# An antibody Fv against a Thermococcus nucleotidyltransferase

The target is a nucleotidyltransferase from Thermococcus, possibly a single domain of it.

Target sequence: MSRAKVRSFGFEELLGEILKEGLFWAALGRPSEVMPFLRGKLLSNGIGVEGGRREYLEYLLDDLERFYKRVSWSDEIDERHWKALRSFHRDIVSVISSERA

Starting Fv: VH: DVQLQESGPSLVKPSQTLSLTCSVTGDSITYLDWSWIRKFPGNRLEYMGFVSISGSSTYNPSLKSRISITRDTSKNQYYLDLNSVTTEDTATYYCANKRLVYWGQGTLVTVSA VL: DIVLTQSPATLSVTPGNSVSLSCRASQSVDLMLHWYQQKSHESPRLLIKYAFLLESGIPSRFSGSGSGTDFTLSINSVETEDFGMYFCQQDDDDPYTFGGGTKLEIK

The site is mostly helical, mixing aromatic residues such as Tyr56, Tyr59 and Phe67 with charged ones such as Asp63, Arg80, Lys83 and Asp91. Antibody residues carry H: or L: for the heavy or light chain, and target residues have no prefix. Numbering is sequential along each chain.

All structures are computed, and every effect on binding comes from a calculated interface score rather than a measurement. Each candidate is built from, and compared with, the working design, the best one so far.

## The heavy-chain loops and Tyr59

The first candidate has threonine in place of H:Ile53, which rests on Ser94, and lysine in place of H:Arg99, which hydrogen-bonds to Ser87 and pairs with Asp91 near Arg90. It is far superior by the score and becomes the working design. Threonine touches Ser98, while lysine keeps both polar bonds without approaching Arg90. Reduced charge repulsion may help, although neither mutation is tested alone.

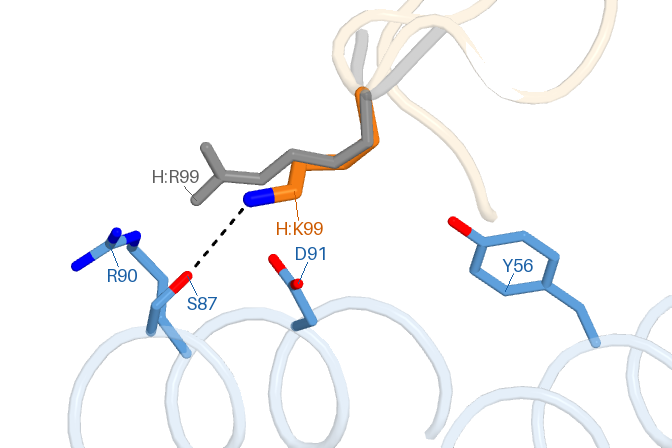
Lysine (orange, new) in place of H:Arg99 (gray, old), with target residues Tyr56, Ser87, Arg90 and Asp91 in blue. In every panel, a dashed line is a polar contact in that particular model; the discussion ignores those that don't recur across predictions.

Next comes isoleucine in place of L:Glu55, which lies against Tyr59 and hydrogen-bonds to it, close to the similarly charged Asp63. This is predicted to destabilize the complex greatly. No reliable binding geometry emerges. Isoleucine cannot make the side-chain hydrogen bond, which probably outweighs any relief from repulsion.

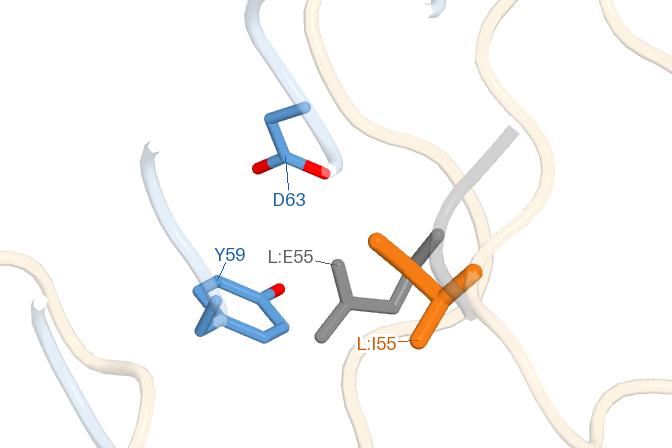
Isoleucine in place of L:Glu55, with Tyr59 and Asp63.

## The light-chain face

Tyrosine is tried in place of L:Asp30, which contacts Arg80 and forms a salt bridge with Lys83. The mutation is predicted to stabilize the complex and is kept. Tyrosine lies against Glu79, Arg80 and Lys83. Long charged side chains offer hydrocarbon stems to a ring, and this broader packing plausibly repays the lost salt bridge.

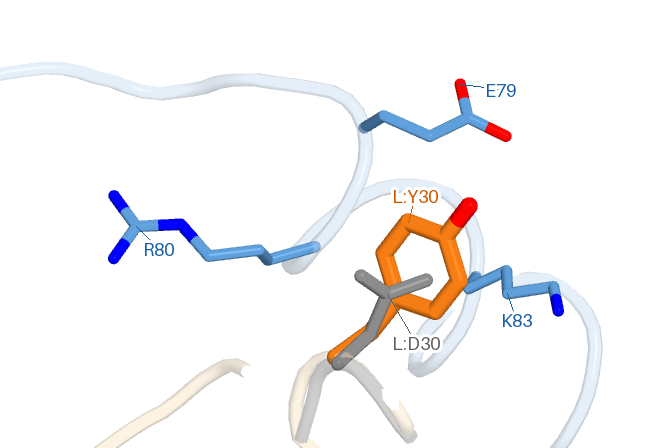
Tyrosine in place of L:Asp30, with Glu79, Arg80 and Lys83.

One candidate combines alanine in place of H:Asn97, tryptophan in place of L:Leu53 and asparagine in place of L:Ser56. The leucine sits against Asp63, Arg66 and Phe67, whereas H:Asn97 only grazes Tyr56, as L:Ser56 does Arg66. The result is far inferior by the score and cannot be placed with confidence. Tryptophan may be too bulky here, though its effect is not isolated.

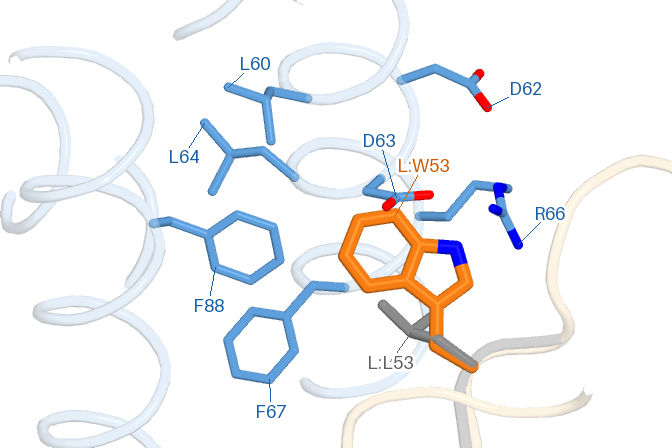
Tryptophan in place of L:Leu53, overlaid on the earlier pose near Asp63, Arg66 and Phe67.

Tryptophan in place of L:Tyr96 changes a residue with no lasting target contact. This candidate is inferior by the score. Tryptophan makes no steady contact either, yet H:Tyr31 loses its packing against Tyr56 and Val95, suggesting an indirect effect.

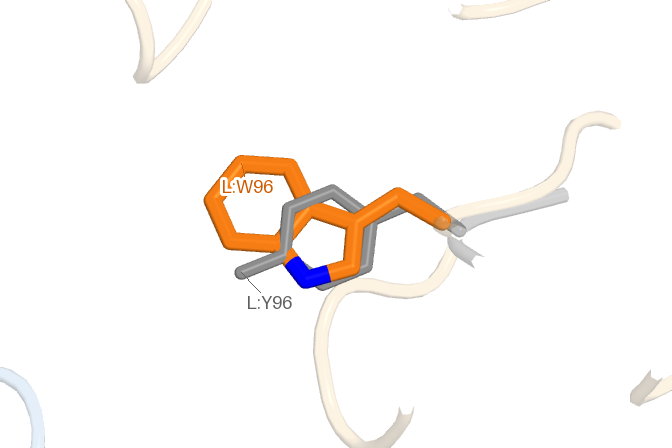
Tryptophan in place of L:Tyr96, with no target residue near enough to draw.

Glutamine in place of L:Tyr30 comes with tyrosine in place of L:Phe52. L:Tyr30 spans Glu79, Arg80 and Lys83; L:Phe52 touches Phe67 and Arg70 and bonds to the latter through its backbone. The pair is predicted to destabilize the complex strongly. Glutamine keeps all three neighbors, but L:Tyr52 retains only packing against Arg70, and L:Leu53 leaves Asp63. Poorer packing may outweigh two hydrogen bonds gained elsewhere.

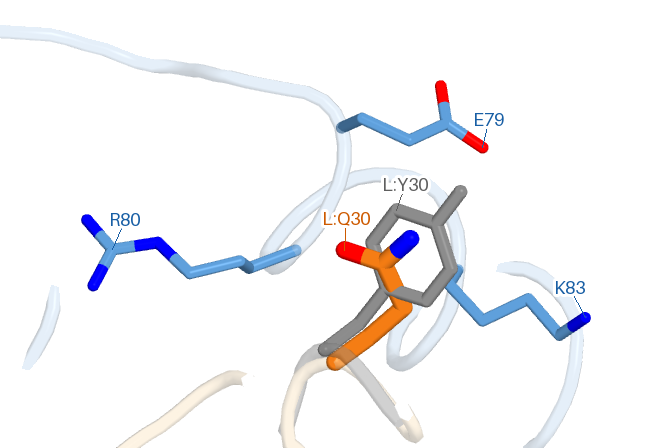
Glutamine in place of L:Tyr30, with Glu79, Arg80 and Lys83.

Another candidate puts phenylalanine in place of both L:Leu31 and L:Tyr50, and serine in place of L:Phe52, the partner of Phe67 and Arg70. The leucine touches Arg80 and His81; the tyrosine covers Ala84, Ser87 and Phe88 and hydrogen-bonds to Ser87. By the score it is far inferior, and its placement is uncertain. Losing a bonding hydroxyl and an aromatic contact together could explain this.

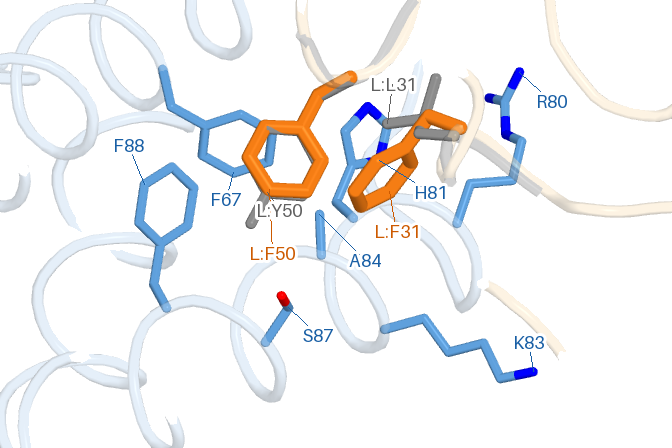
Phenylalanine in place of L:Tyr50 and L:Leu31, overlaid on the earlier pose near Arg80, His81, Ser87 and Phe88.

Serine in place of L:Tyr30 and glycine in place of L:Leu53 alter two patches: Glu79, Arg80 and Lys83, and Asp63, Arg66 and Phe67. A large destabilization is predicted, with no dependable model of the complex. Such small residues presumably leave both patches uncovered.

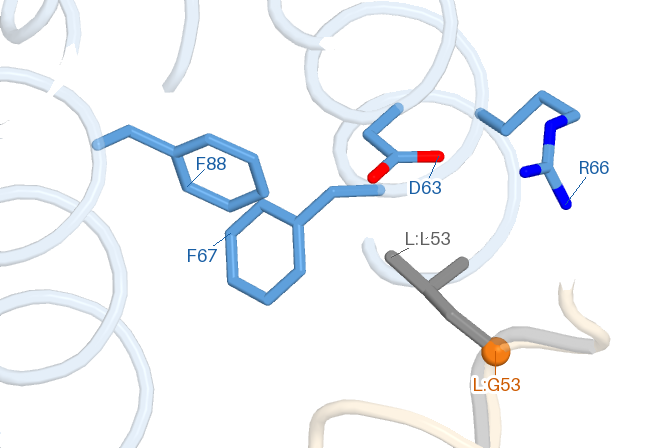
Glycine in place of L:Leu53, overlaid on the earlier pose near Asp63, Arg66 and Phe67.

## The first and second loops of both chains

Phenylalanine in place of H:Tyr31 accompanies two reversions, isoleucine in place of H:Thr53 and aspartate in place of L:Tyr30. H:Tyr31 bonds to the backbone of Gly52 and Arg53 and touches both, plus Tyr56 and Val95. The threonine meets Ser98, and L:Tyr30 covers its charged patch. The combination is inferior by the score.

Phenylalanine loses those bonds and Val95, but its backbone bonds to Ser94. The reverted residues resume their original contacts, while L:Leu54 loses a backbone bond to Arg66. Undoing earlier mutations may account for the decline.

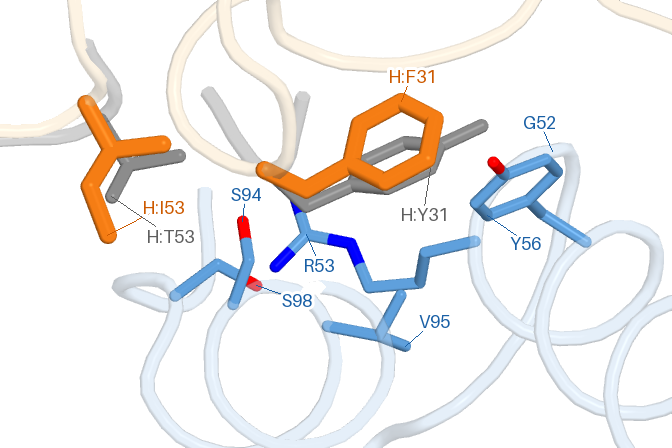
Phenylalanine in place of H:Tyr31 and isoleucine in place of H:Thr53, with Gly52, Arg53, Tyr56, Ser94 and Ser98.

Isoleucine in place of H:Thr30, which bonds to the backbone of Glu99, is paired with glycine in place of L:Leu31, which meets Arg80 and His81. Together they are predicted to destabilize the complex greatly. The isoleucine backbone bonds to Ser98, glycine scarcely reaches Arg80, and H:Tyr31 loses several contacts. Lost packing in both chains is a likely cause.

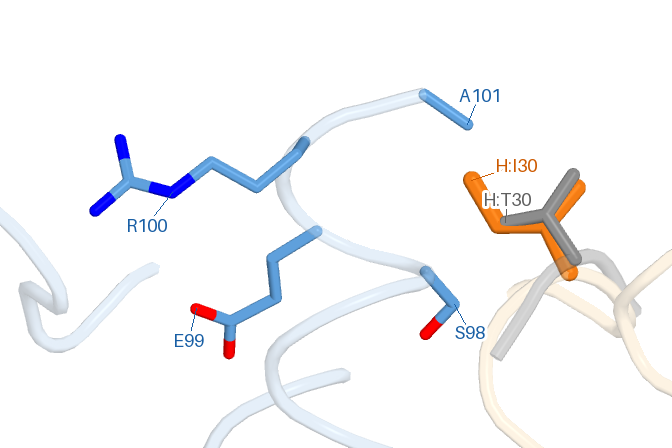
Isoleucine in place of H:Thr30, with Ser98 and Glu99.

Histidine in place of L:Tyr50 and proline in place of L:Phe52 change the rings facing Ala84, Ser87 and Phe88, and Phe67 and Arg70, respectively. This candidate is far inferior by the score and finds no convincing orientation. Both replacements offer less surface, and proline may also distort the loop.

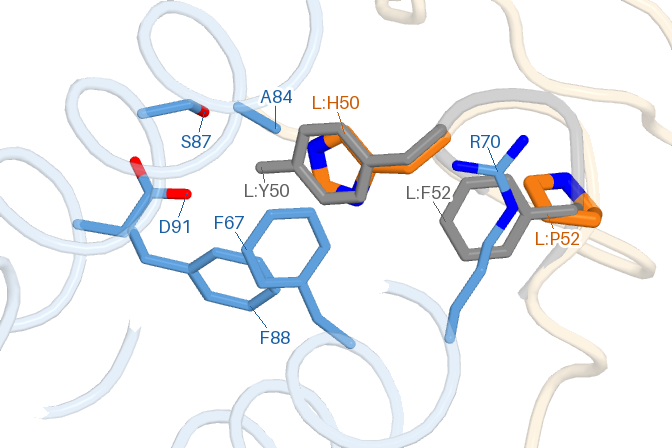
Histidine in place of L:Tyr50 and proline in place of L:Phe52, with Phe67, Arg70, Ser87 and Phe88.

A heavy-chain candidate carries methionine in place of H:Ile29, phenylalanine in place of H:Tyr31 and glycine in place of H:Leu100. Only the tyrosine has steady target contacts, with Gly52, Arg53, Tyr56 and Val95. The set is superior by the score, and all three mutations enter the working design.

Phenylalanine keeps that packing and trades the tyrosine's hydrogen bonds for a backbone bond to Ser94. The other two still make no steady contact. They might adjust loop shape, but the contacts do not establish the source of the gain.

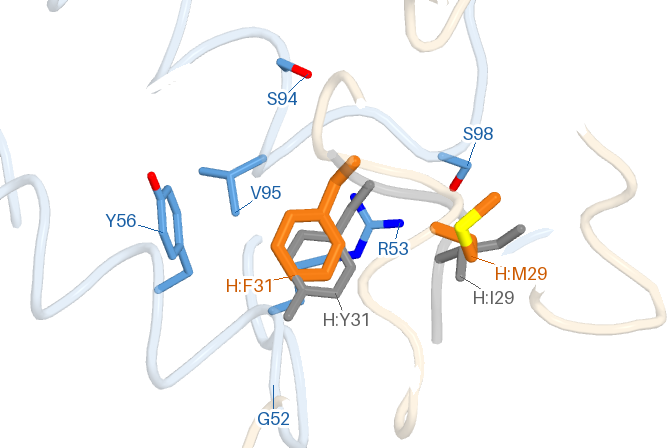
Phenylalanine in place of H:Tyr31 and methionine in place of H:Ile29, with Gly52, Arg53, Tyr56, Ser94 and Val95.

## CDR-L2 and its surroundings

Leucine in place of L:Lys49 is combined with glycine in place of L:Tyr50. The framework lysine bonds to Tyr59 and pairs with Asp63, while the tyrosine covers Ala84, Ser87 and Phe88. Strong destabilization is predicted, and no trustworthy pose results. Neither replacement can reproduce the polar side-chain bonds, which probably compounds the loss of the ring.

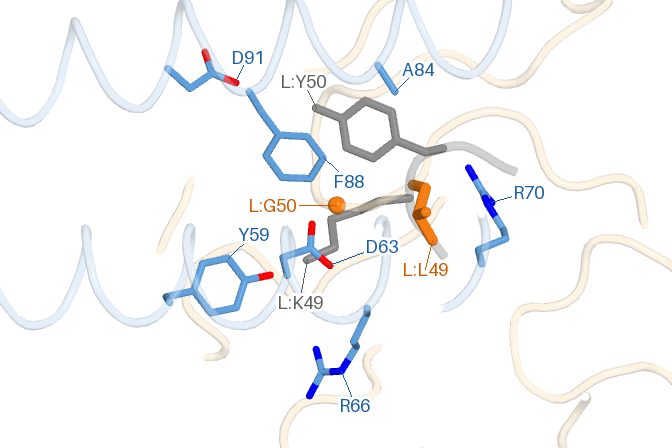
Leucine in place of L:Lys49 and glycine in place of L:Tyr50, with Tyr59, Asp63, Ala84 and Phe88.

Proline in place of L:Phe52, which rests on Phe67 and Arg70, is now tested alone. It is inferior by the score. Only Arg70 remains in contact, as with tyrosine earlier, suggesting that reaching Phe67 matters.

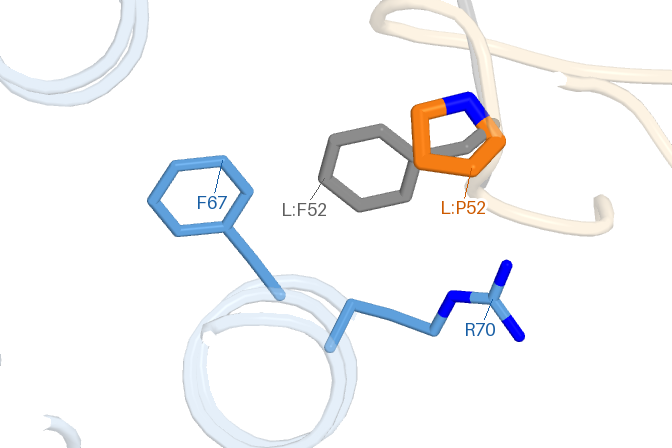
Proline in place of L:Phe52, with Phe67 and Arg70.

Arginine in place of L:Tyr30, beside Glu79, Arg80 and Lys83, comes with asparagine in place of L:Leu53, beside Asp63 and Arg66. The score rates this far inferior, and the geometry is unresolved. Arginine may be repelled by the basic residues, and asparagine may pack less well than leucine.

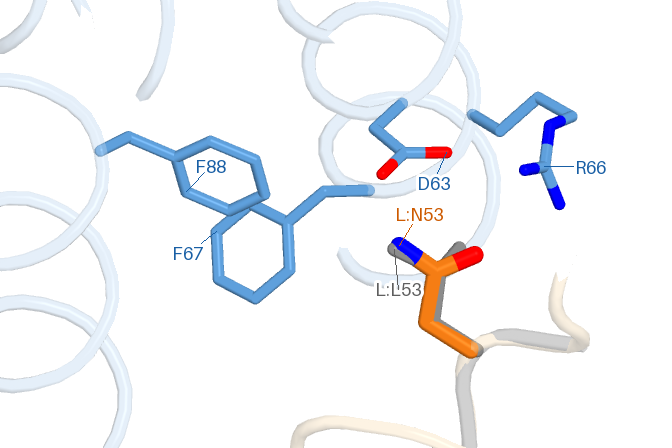
Asparagine in place of L:Leu53, overlaid on the earlier pose near Asp63, Arg66 and Phe67.

Aspartate in place of H:Ser52, which has no steady contact, joins leucine in place of L:Glu55, a hydrogen-bond partner of Tyr59. They are predicted to destabilize the complex severely. Aspartate just brushes Arg90. Leucine still touches Tyr59, but neither it nor L:Lys49 bonds to it. As with isoleucine here, the likely lesson is that Tyr59 needs polar partners.

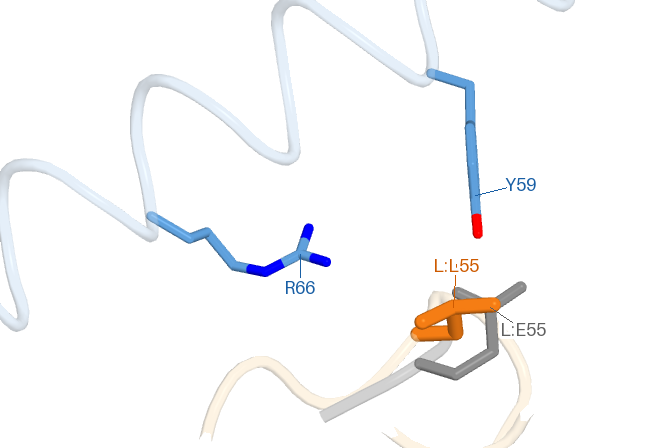
Leucine in place of L:Glu55, with Tyr59 and Arg66.

Isoleucine in place of H:Thr30 is tried with histidine in place of L:Tyr30 and valine in place of L:Ser56. The threonine now bonds to Arg53, the tyrosine covers Glu79, Arg80 and Lys83, and the serine has no steady partner. The candidate is roughly equivalent by the score, so the working design stands. Histidine keeps the tyrosine's contacts, valine reaches Tyr59, and the isoleucine backbone bonds to Ser98. Another ring seems acceptable at L:30, although opposing effects could be cancelling.

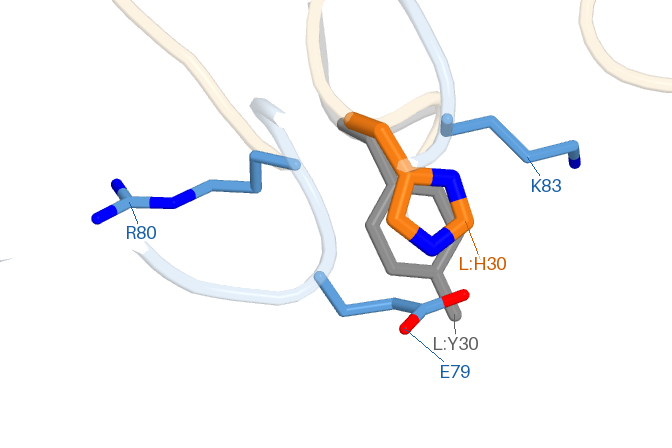
Histidine in place of L:Tyr30, with Glu79, Arg80 and Lys83.

## The whole interface

The best design carries H:Met29, H:Phe31, H:Thr53, H:Lys99, H:Gly100 and L:Tyr30. It is far superior to the start by the score, and its interface is predicted with confidence.

Its sequence: VH: DVQLQESGPSLVKPSQTLSLTCSVTGDSMTFLDWSWIRKFPGNRLEYMGFVSTSGSSTYNPSLKSRISITRDTSKNQYYLDLNSVTTEDTATYYCANKKGVYWGQGTLVTVSA VL: DIVLTQSPATLSVTPGNSVSLSCRASQSVYLMLHWYQQKSHESPRLLIKYAFLLESGIPSRFSGSGSGTDFTLSINSVETEDFGMYFCQQDDDDPYTFGGGTKLEIK

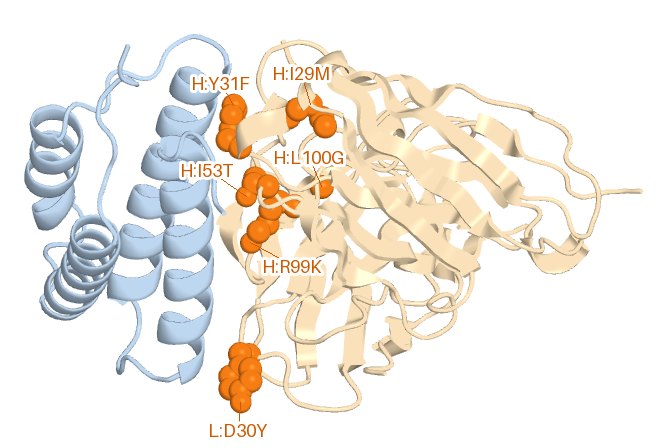
The final complex, with the target pale blue, the binder pale orange and side chains that differ from the start as orange spheres.

The predictions favor broad packing along the helices: a ring at L:30 over Glu79, Arg80 and Lys83, and phenylalanine at L:52 against Phe67 and Arg70. Combined mutations give less direct support to tyrosine at L:50, leucines at L:31 and L:53, and an aromatic H:31 near Tyr56 and Val95.

The favored polar anchors are L:Glu55 and L:Lys49 bonding to Tyr59, L:Lys49 pairing with Asp63, and H:Lys99 engaging Ser87 and Asp91 while staying clear of Arg90. The predictions argue against hydrophobic replacements for the polar partners of Tyr59, glycine or proline at the light chain's packing positions, and tryptophan at L:96 or, less certainly, at L:53.